# Fitting a nanobody to a nucleotidyl transferase domain

On this polymerase nucleotidyl transferase domain-containing protein from Actinomycetes, a charged loop runs into a helix, and nearby a short strand leads into further helical turns. That surface was the site for a series of variants of a 119-residue nanobody.

Target sequence: MPSVVSLDHEAISRVAERHGVAELSLFGSAAAGTSHHNSDVDSLVDFLPDRPDPLEDFCALRDDLSRILERDVDLVVKRAIRNPYFRDSALAQAEVVYVADV

Starting nanobody: EVQLVESGGGLVQPGGSLTLSCAASGFTLSGLEVAWYRQAPGKKRELVAGIRSDDSTYYMDSVKGRFTISRDNAKNSVYLQMNSLRAEDTAVYYCATLYHGGYISGVVWGQGTLVTVSS

Predicted starting complex, target first:
């Protein structure tokens, strides 16, 4: 991916699996390859159903991704998007980086 | 302004009950996952209970059977009914939800409400 953000797909997969992620994508400047090294990374997540602590999954995933990517991560939960224009834009830009085997 | 406000904390004797409220302003809680967390002095914040978008609920083991989380969409609020309170339940209680309203996204936290369980 032509991005200033380095992607460690194995590490991303490991933390996504640990936190019950069904699908993880990048969008915005990171997906478009226009980010710089200090840019936030926009990520879109869908969690597996019936997680026992979904807010902890969100916070821990965001922190783990930020550590892996060495950038602040703006993590967005697909089902929690209230603005339909933002949702449609994020989905149109999204490039999948992890899908669970389910 | 996007805000969560907790209320209903106070001093109560062991075995007593309190009802905590979590009211949203600037956005609608209906359909959002909302959870209660607590933090005792010098301790890490821990999950207490949560209510999912489909109104299914979950609880930490130590509060199961004593605490009940519920939602009232007409009042744009979530509640935590706490029964059979113990000294160990003393903490500041926070409600939290995920909010994604455009370019602002993340966990919205309330300011907290203090619950003290003491003789």
């Amino acid at each position: 991916m032509p991005s200033v953000v380095s992607l460690d797909h194995e590490a991303i997969s490991r933390v996504a699996e640990r936190h019950g992620v069904a699908e993880l994508s990048l969008f915005g400047s990171a997906a478009a390859g226009t980010s710089h090294h200090n840019s936030d990374v926009d990520s879109l997540v869908d969690f597996l159903p019936d997680r026992p602590d979904p807010l902890e999954d969100f916070c821990a995933l965001r922190d783990d991704l930020s550590r892996i990517l060495e950038r602040d991560v703006d993590l967005v939960v697909k089902r929690a998007i209230r603005n339909p224009y933002f949702r449609d834009s994020a989905l149109a830009q999204a490039e999948v980086v992890y899908v669970a085997d389910v | 302004e996007v805000q969560l406000v907790e209320s209903g904390g106070g001093l109560v004797q062991p075995g007593g009950s309190l009802t905590l409220s979590c009211a949203a302003s600037g956005f609608t809680l209906s359909g959002l996952e909302v959870a209660w967390y607590r933090q005792a002095p010098g301790k890490k914040r821990e999950l207490v209970a949560g209510i999912r978008s489909d109104d299914s609920t979950y609880y930490m083991d130590s509060v199961k059977g004593r605490f009940t989380i519920s939602r009232d969409n007409a009042k744009n609020s979530v509640y935590l009914q706490m029964n059979s309170l113990r000294a160990e339940d003393t903490a500041v209680y926070y409600c939290a939800t995920l909010y994604h309203g455009g370019y602002i996204s993340g966990v919205v936290w309330g300011q907290g409400t203090l619950v003290t369980v003491s003789s």

Residues are numbered sequentially along each chain, without an antibody numbering scheme. All structures and binding outcomes here were computed, and none was measured. A script chose the mutations and applied them to the best design so far, called the template. The first template was the starting nanobody, which the model could not place on the target with confidence.

## CDR2 and CDR3 at the target's loop and helices

The first variant carried Ser53Glu in the binder's CDR2, where the serine had no reliable contacts to describe. Against the target, the mutation made for a better predicted binder, and this variant became the template. The complex now had a well-defined pose, with Glu53 forming a salt bridge to target Arg79. Pairing those opposite charges probably helped settle the nanobody in place.

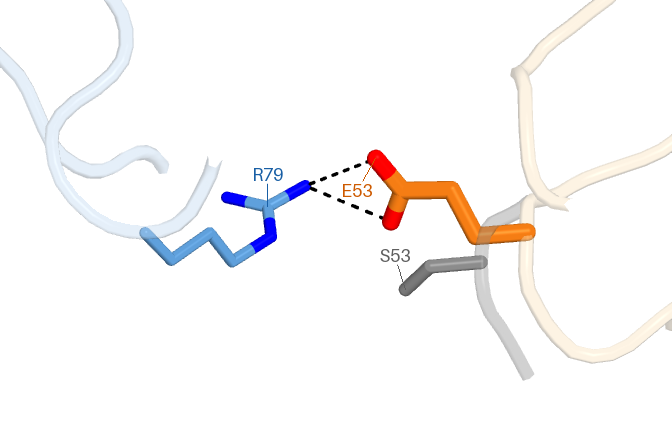
Binder Ser53Glu beside target Arg79, with the old side chain in gray, the new one in orange and the target in blue. These views use one predicted model apiece and draw its polar contacts as dashes; the discussion ignores those that don't recur across predictions.

Leu98Val shortened a CDR3 side chain that rested against target Phe58. Given this mutation, the model expected greatly diminished binding, and the template was retained. The variant could not be confidently positioned. Valine is still hydrophobic, but it may lack the reach to fill leucine's space against the helix.

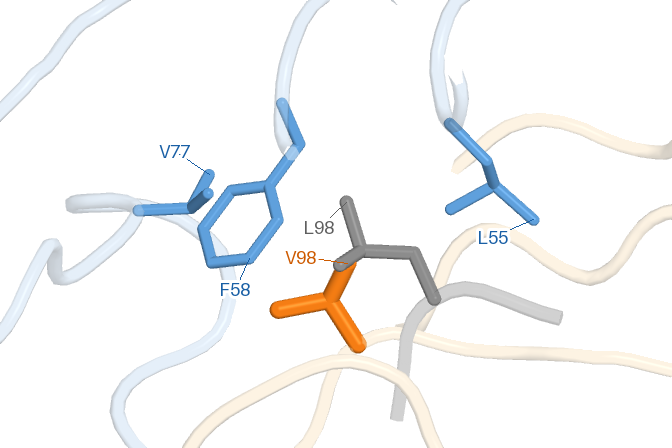
Binder Leu98Val with target Leu55, Phe58 and Val77.

Arg52Asn replaced a CDR2 arginine that lay against target Asp50, formed a salt bridge with it and hydrogen-bonded to the backbone of target Arg51. Modelled with the target, this variant seemed a much weaker binder and was set aside. No dependable pose emerged, plausibly because asparagine is too short to reach the loop as arginine did.

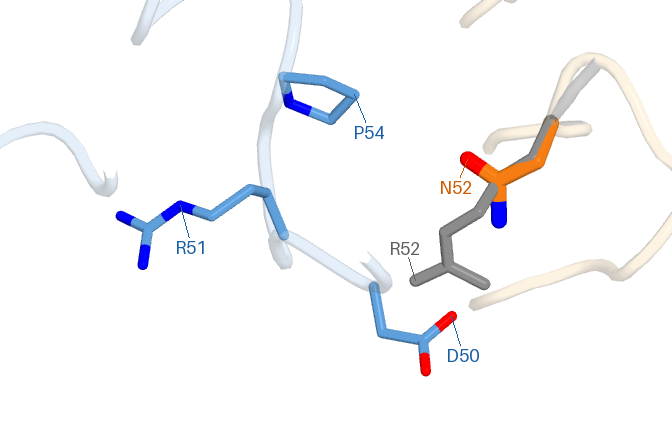
Binder Arg52Asn, overlaid on the template's pose, with target Asp50, Arg51 and Pro54.

Glu53Tyr/Val107Trp changed both the glutamate paired with target Arg79 and a CDR3 valine nestled against target Leu55 and Cys59. Predicted affinity was far lower than the template's, so neither mutation was kept. The nanobody's placement became uncertain. The lost charge or the bulk of tryptophan could have been responsible, but this variant did not separate them.

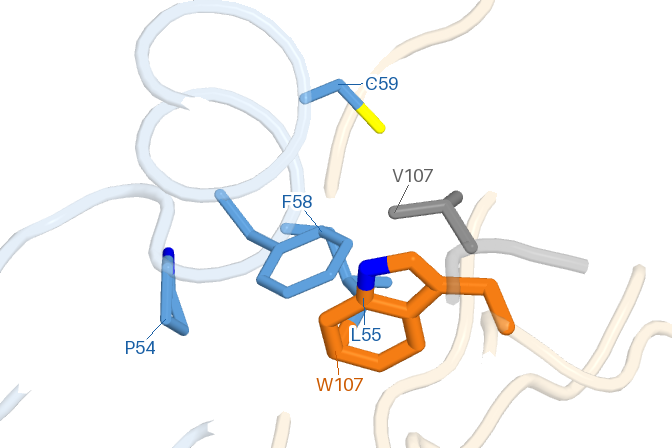
Binder Val107Trp with target Pro54, Leu55, Phe58 and Cys59.

## Across the helix and the neighbouring strand

Tyr58Asp/Ser105Glu introduced two acidic side chains. Binder Tyr58 had leaned on target Pro54, while binder Ser105 had touched target Phe58 and hydrogen-bonded to the strand's backbone at Leu75 and Val77. Carrying both mutations, the nanobody was predicted to bind far more weakly, and the template stood. The model found no convincing complex. Removing an aromatic contact and crowding a charge against the strand were both plausible costs.

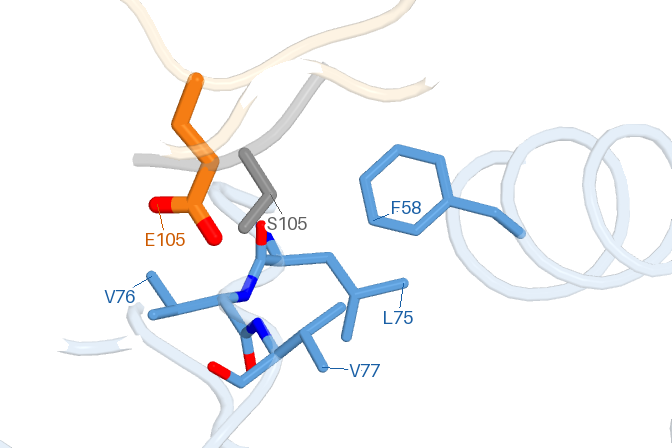
Binder Ser105Glu, overlaid on the template's pose, with target Phe58, Leu75, Val76 and Val77.

Arg52Tyr/Tyr103Met exchanged the arginine that held target Asp50 and Arg51, along with a CDR3 tyrosine that met target Phe86. This variant was dropped, with much worse computed binding. It had no trustworthy pose. Tyrosine, like asparagine, may be a poor substitute for arginine's long, flexible hydrogen-bond donor, though losing the ring at position 103 could also have mattered.

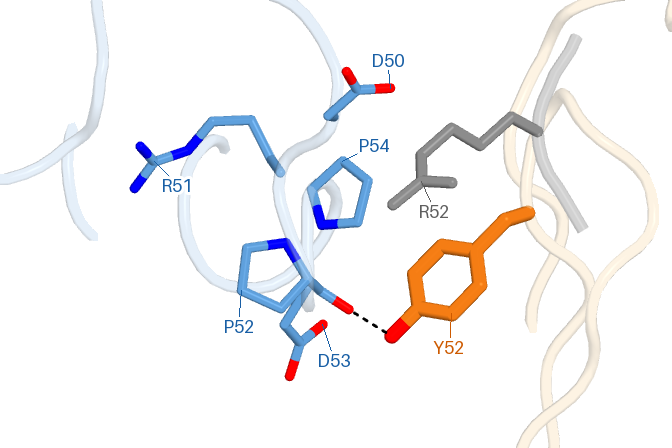
Binder Arg52Tyr with the target stretch from Asp50 to Pro54.

Ala96Tyr enlarged a residue at the base of CDR3 that only grazed target Leu55. It made for a far poorer predicted binder and was discarded. With the pose unresolved, one reasonable guess is that there was no room for an aromatic ring.

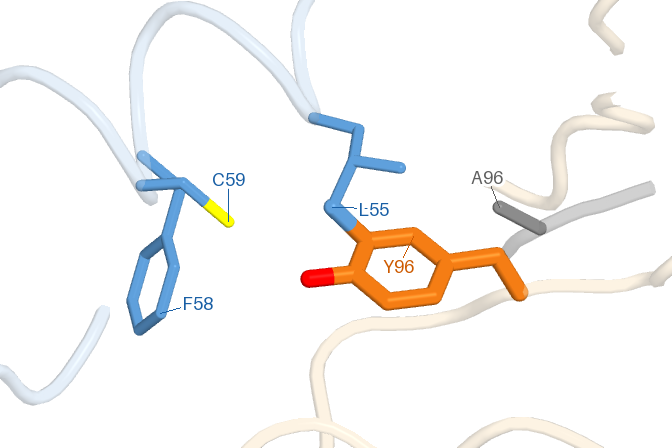
Binder Ala96Tyr with target Leu55, Phe58 and Cys59.

Ser105Phe changed only the serine lying against target Phe58 and bonded to the backbone of Leu75 and Val77. The model expected sharply reduced binding, so serine stayed. The nanobody no longer docked reliably. Phenylalanine has no hydroxyl to offer, and its bulk probably kept the two backbones apart.

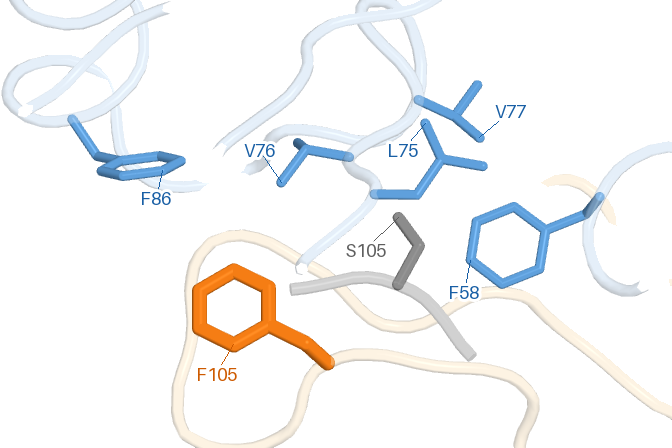
Binder Ser105Phe with target Phe58, Leu75, Val76, Val77 and Phe86.

Thr97Arg replaced a CDR3 threonine in light contact with target Leu55. In the model this looked like a much weaker binder, and it was not carried forward. Its position on the target was unclear. A long, charged side chain may have been hard to accommodate so near a hydrophobic contact.

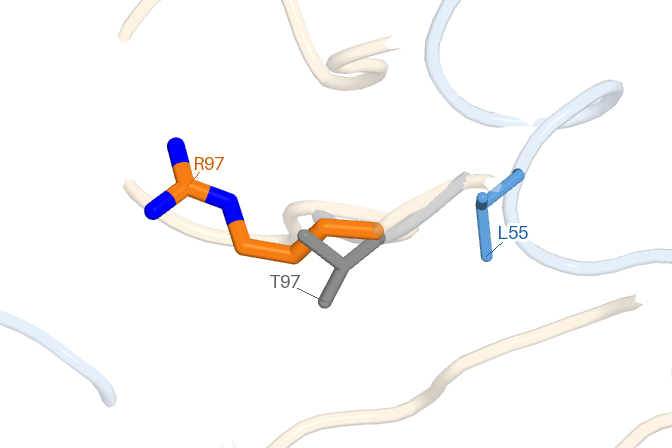
Binder Thr97Arg, overlaid on the template's pose, with target Leu55.

Ser105Ile put a branched hydrophobic residue where serine met target Phe58 and the strand backbone. Computed affinity fell far below that of the template, which was kept. Again there was no settled pose. Glutamate, phenylalanine and isoleucine are all larger than serine and all lack its hydroxyl, suggesting that size, hydrogen bonding or both mattered here.

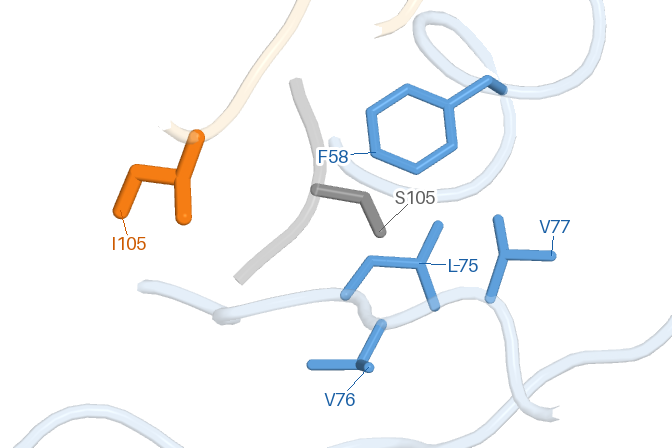
Binder Ser105Ile, overlaid on the template's pose, with target Phe58, Leu75, Val76 and Val77.

Thr97Trp swapped the threonine that brushed target Leu55 for a large aromatic residue. With it, the nanobody was expected to bind far less well, leaving the template unchanged. No reliable complex was obtained. Since arginine had fared similarly, excess bulk or the loss of threonine's shape seemed a better explanation than charge alone.

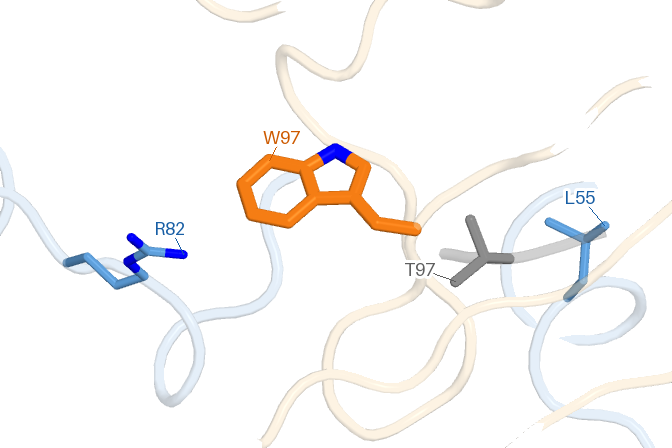
Binder Thr97Trp with target Leu55 and Arg82.

## CDR1 at the helix, CDR2 at the rim

Glu33Thr altered a CDR1 glutamate that sat against target Pro54 and Leu55. This variant was a keeper, with better predicted binding, and became the template. Thr33 retained the Leu55 contact, while the salt bridges from binder Arg52 to target Asp50 and from binder Glu53 to target Arg79 disappeared. A small, neutral residue probably suited this nonpolar spot well enough to outweigh those losses.

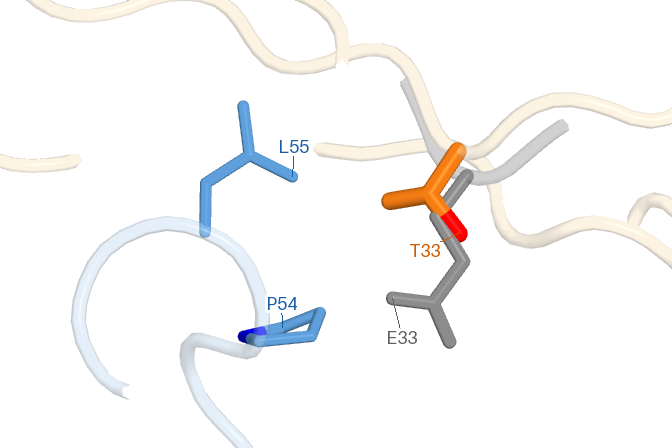
Binder Glu33Thr with target Pro54 and Leu55.

Glu53Ile replaced the CDR2 glutamate, which had no persistent target contact in this template. The mutation made for a worse predicted binder, so glutamate remained. Isoleucine found no steady partner either, and direct contacts did not explain the result. Longer-range attraction between the glutamate and target Arg79 may still have been useful.

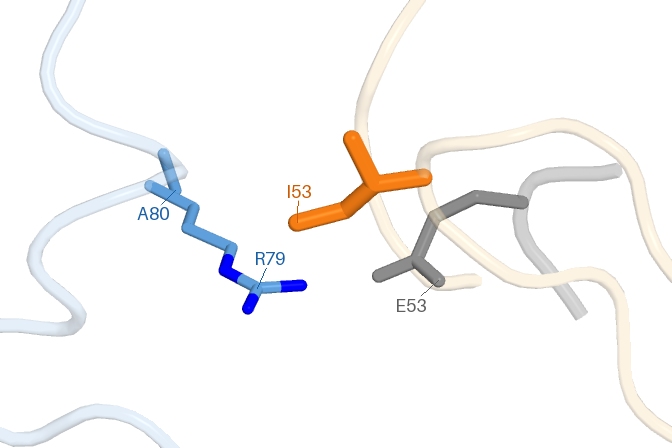
Binder Glu53Ile with target Arg79 and Ala80.

## Along CDR3 and its surroundings

Gly106Ala added a methyl group to a CDR3 residue that just reached target Phe58. Given this change, the model expected improved binding, and the variant took over as template. Ala106 touched Phe58 just as lightly. Elsewhere, binder Glu53 regained its salt bridge to target Arg79, and binder Ser105 lost its backbone hydrogen bond to target Leu75. Alanine may have helped by limiting the loop's flexibility.

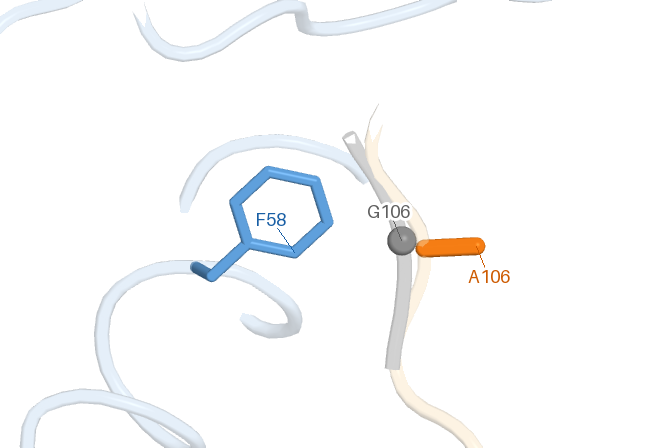
Binder Gly106Ala with target Phe58.

Leu98Val was then tried on this template, where the leucine contacted both target Leu55 and Phe58. The modelled variant appeared to be a far weaker binder and was rejected. Val98 reached only Phe58, and binder Val107 also lost its hold on Leu55. Both tests of valine thus suggested that leucine's extra length supported the hydrophobic cluster.

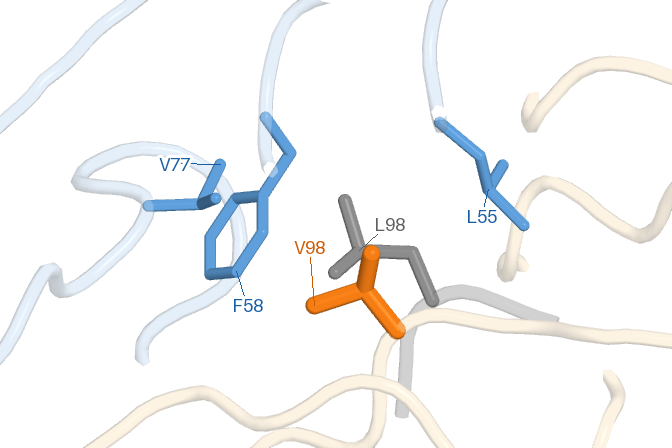
Binder Leu98Val beside target Leu55, Phe58 and Val77.

Val34Thr/Gly102Asp changed one residue in CDR1 and one in CDR3, neither in steady contact with the target. Predicted affinity was higher than the template's, and both mutations were kept. Thr34 still made no lasting contact, while Asp102 grazed target Phe86. Binder Thr33 now reached target Pro54, binder Ile104 met target Asp74, and the backbone bond between binder Ser105 and target Leu75 returned. The loops may have seated better, although neither mutation could be credited alone.

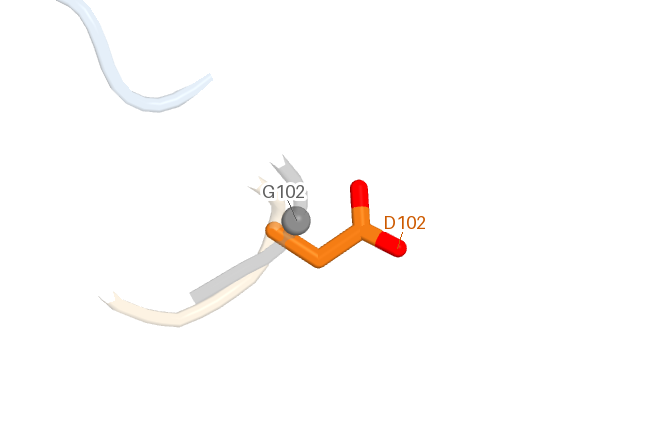
Binder Gly102Asp, with no target residue near enough to be drawn.

## The interface as a whole

That variant was the best of the series. It carried Glu33Thr/Val34Thr/Ser53Glu/Gly102Asp/Gly106Ala, had a confidently modelled interface and was predicted to bind far better than the starting nanobody.

Final sequence: EVQLVESGGGLVQPGGSLTLSCAASGFTLSGLTTAWYRQAPGKKRELVAGIREDDSTYYMDSVKGRFTISRDNAKNSVYLQMNSLRAEDTAVYYCATLYHGDYISAVVWGQGTLVTVSS

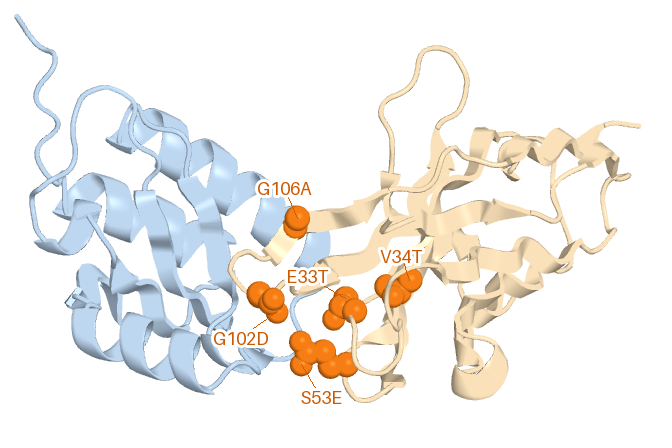
The whole final complex, with the target in pale blue, the binder in pale orange and side chains that differ from the start as orange spheres.

The predictions favored a closely fitted hydrophobic centre over target Leu55, Phe58 and Cys59, supplied by binder Leu98 and Val107 with a small, neutral Thr33 alongside. At the target's strand they favored serine at binder position 105, compact and able to hydrogen-bond to the backbone. At the edges they preferred a long Arg52 reaching the target's Asp50 loop and an acidic Glu53 facing target Arg79. Alanine at 106 and the Thr34/Asp102 pair also helped, perhaps by shaping the binder's loops.

Other contacts completed the modelled interface without being tested individually. Binder Tyr37, Leu47 and Tyr58 covered the target from Pro52 to Leu55, binder His100 met target Val77 and Ala80, and binder Tyr103 and Ile104 rested on target Phe86 and Asp74, respectively.

In the binder, the predictions argued against shortening Leu98, replacing Arg52, making position 53 hydrophobic or putting larger side chains at 96, 97 or 105. At 96 and 97 especially, a light contact with the target was no sign of spare room.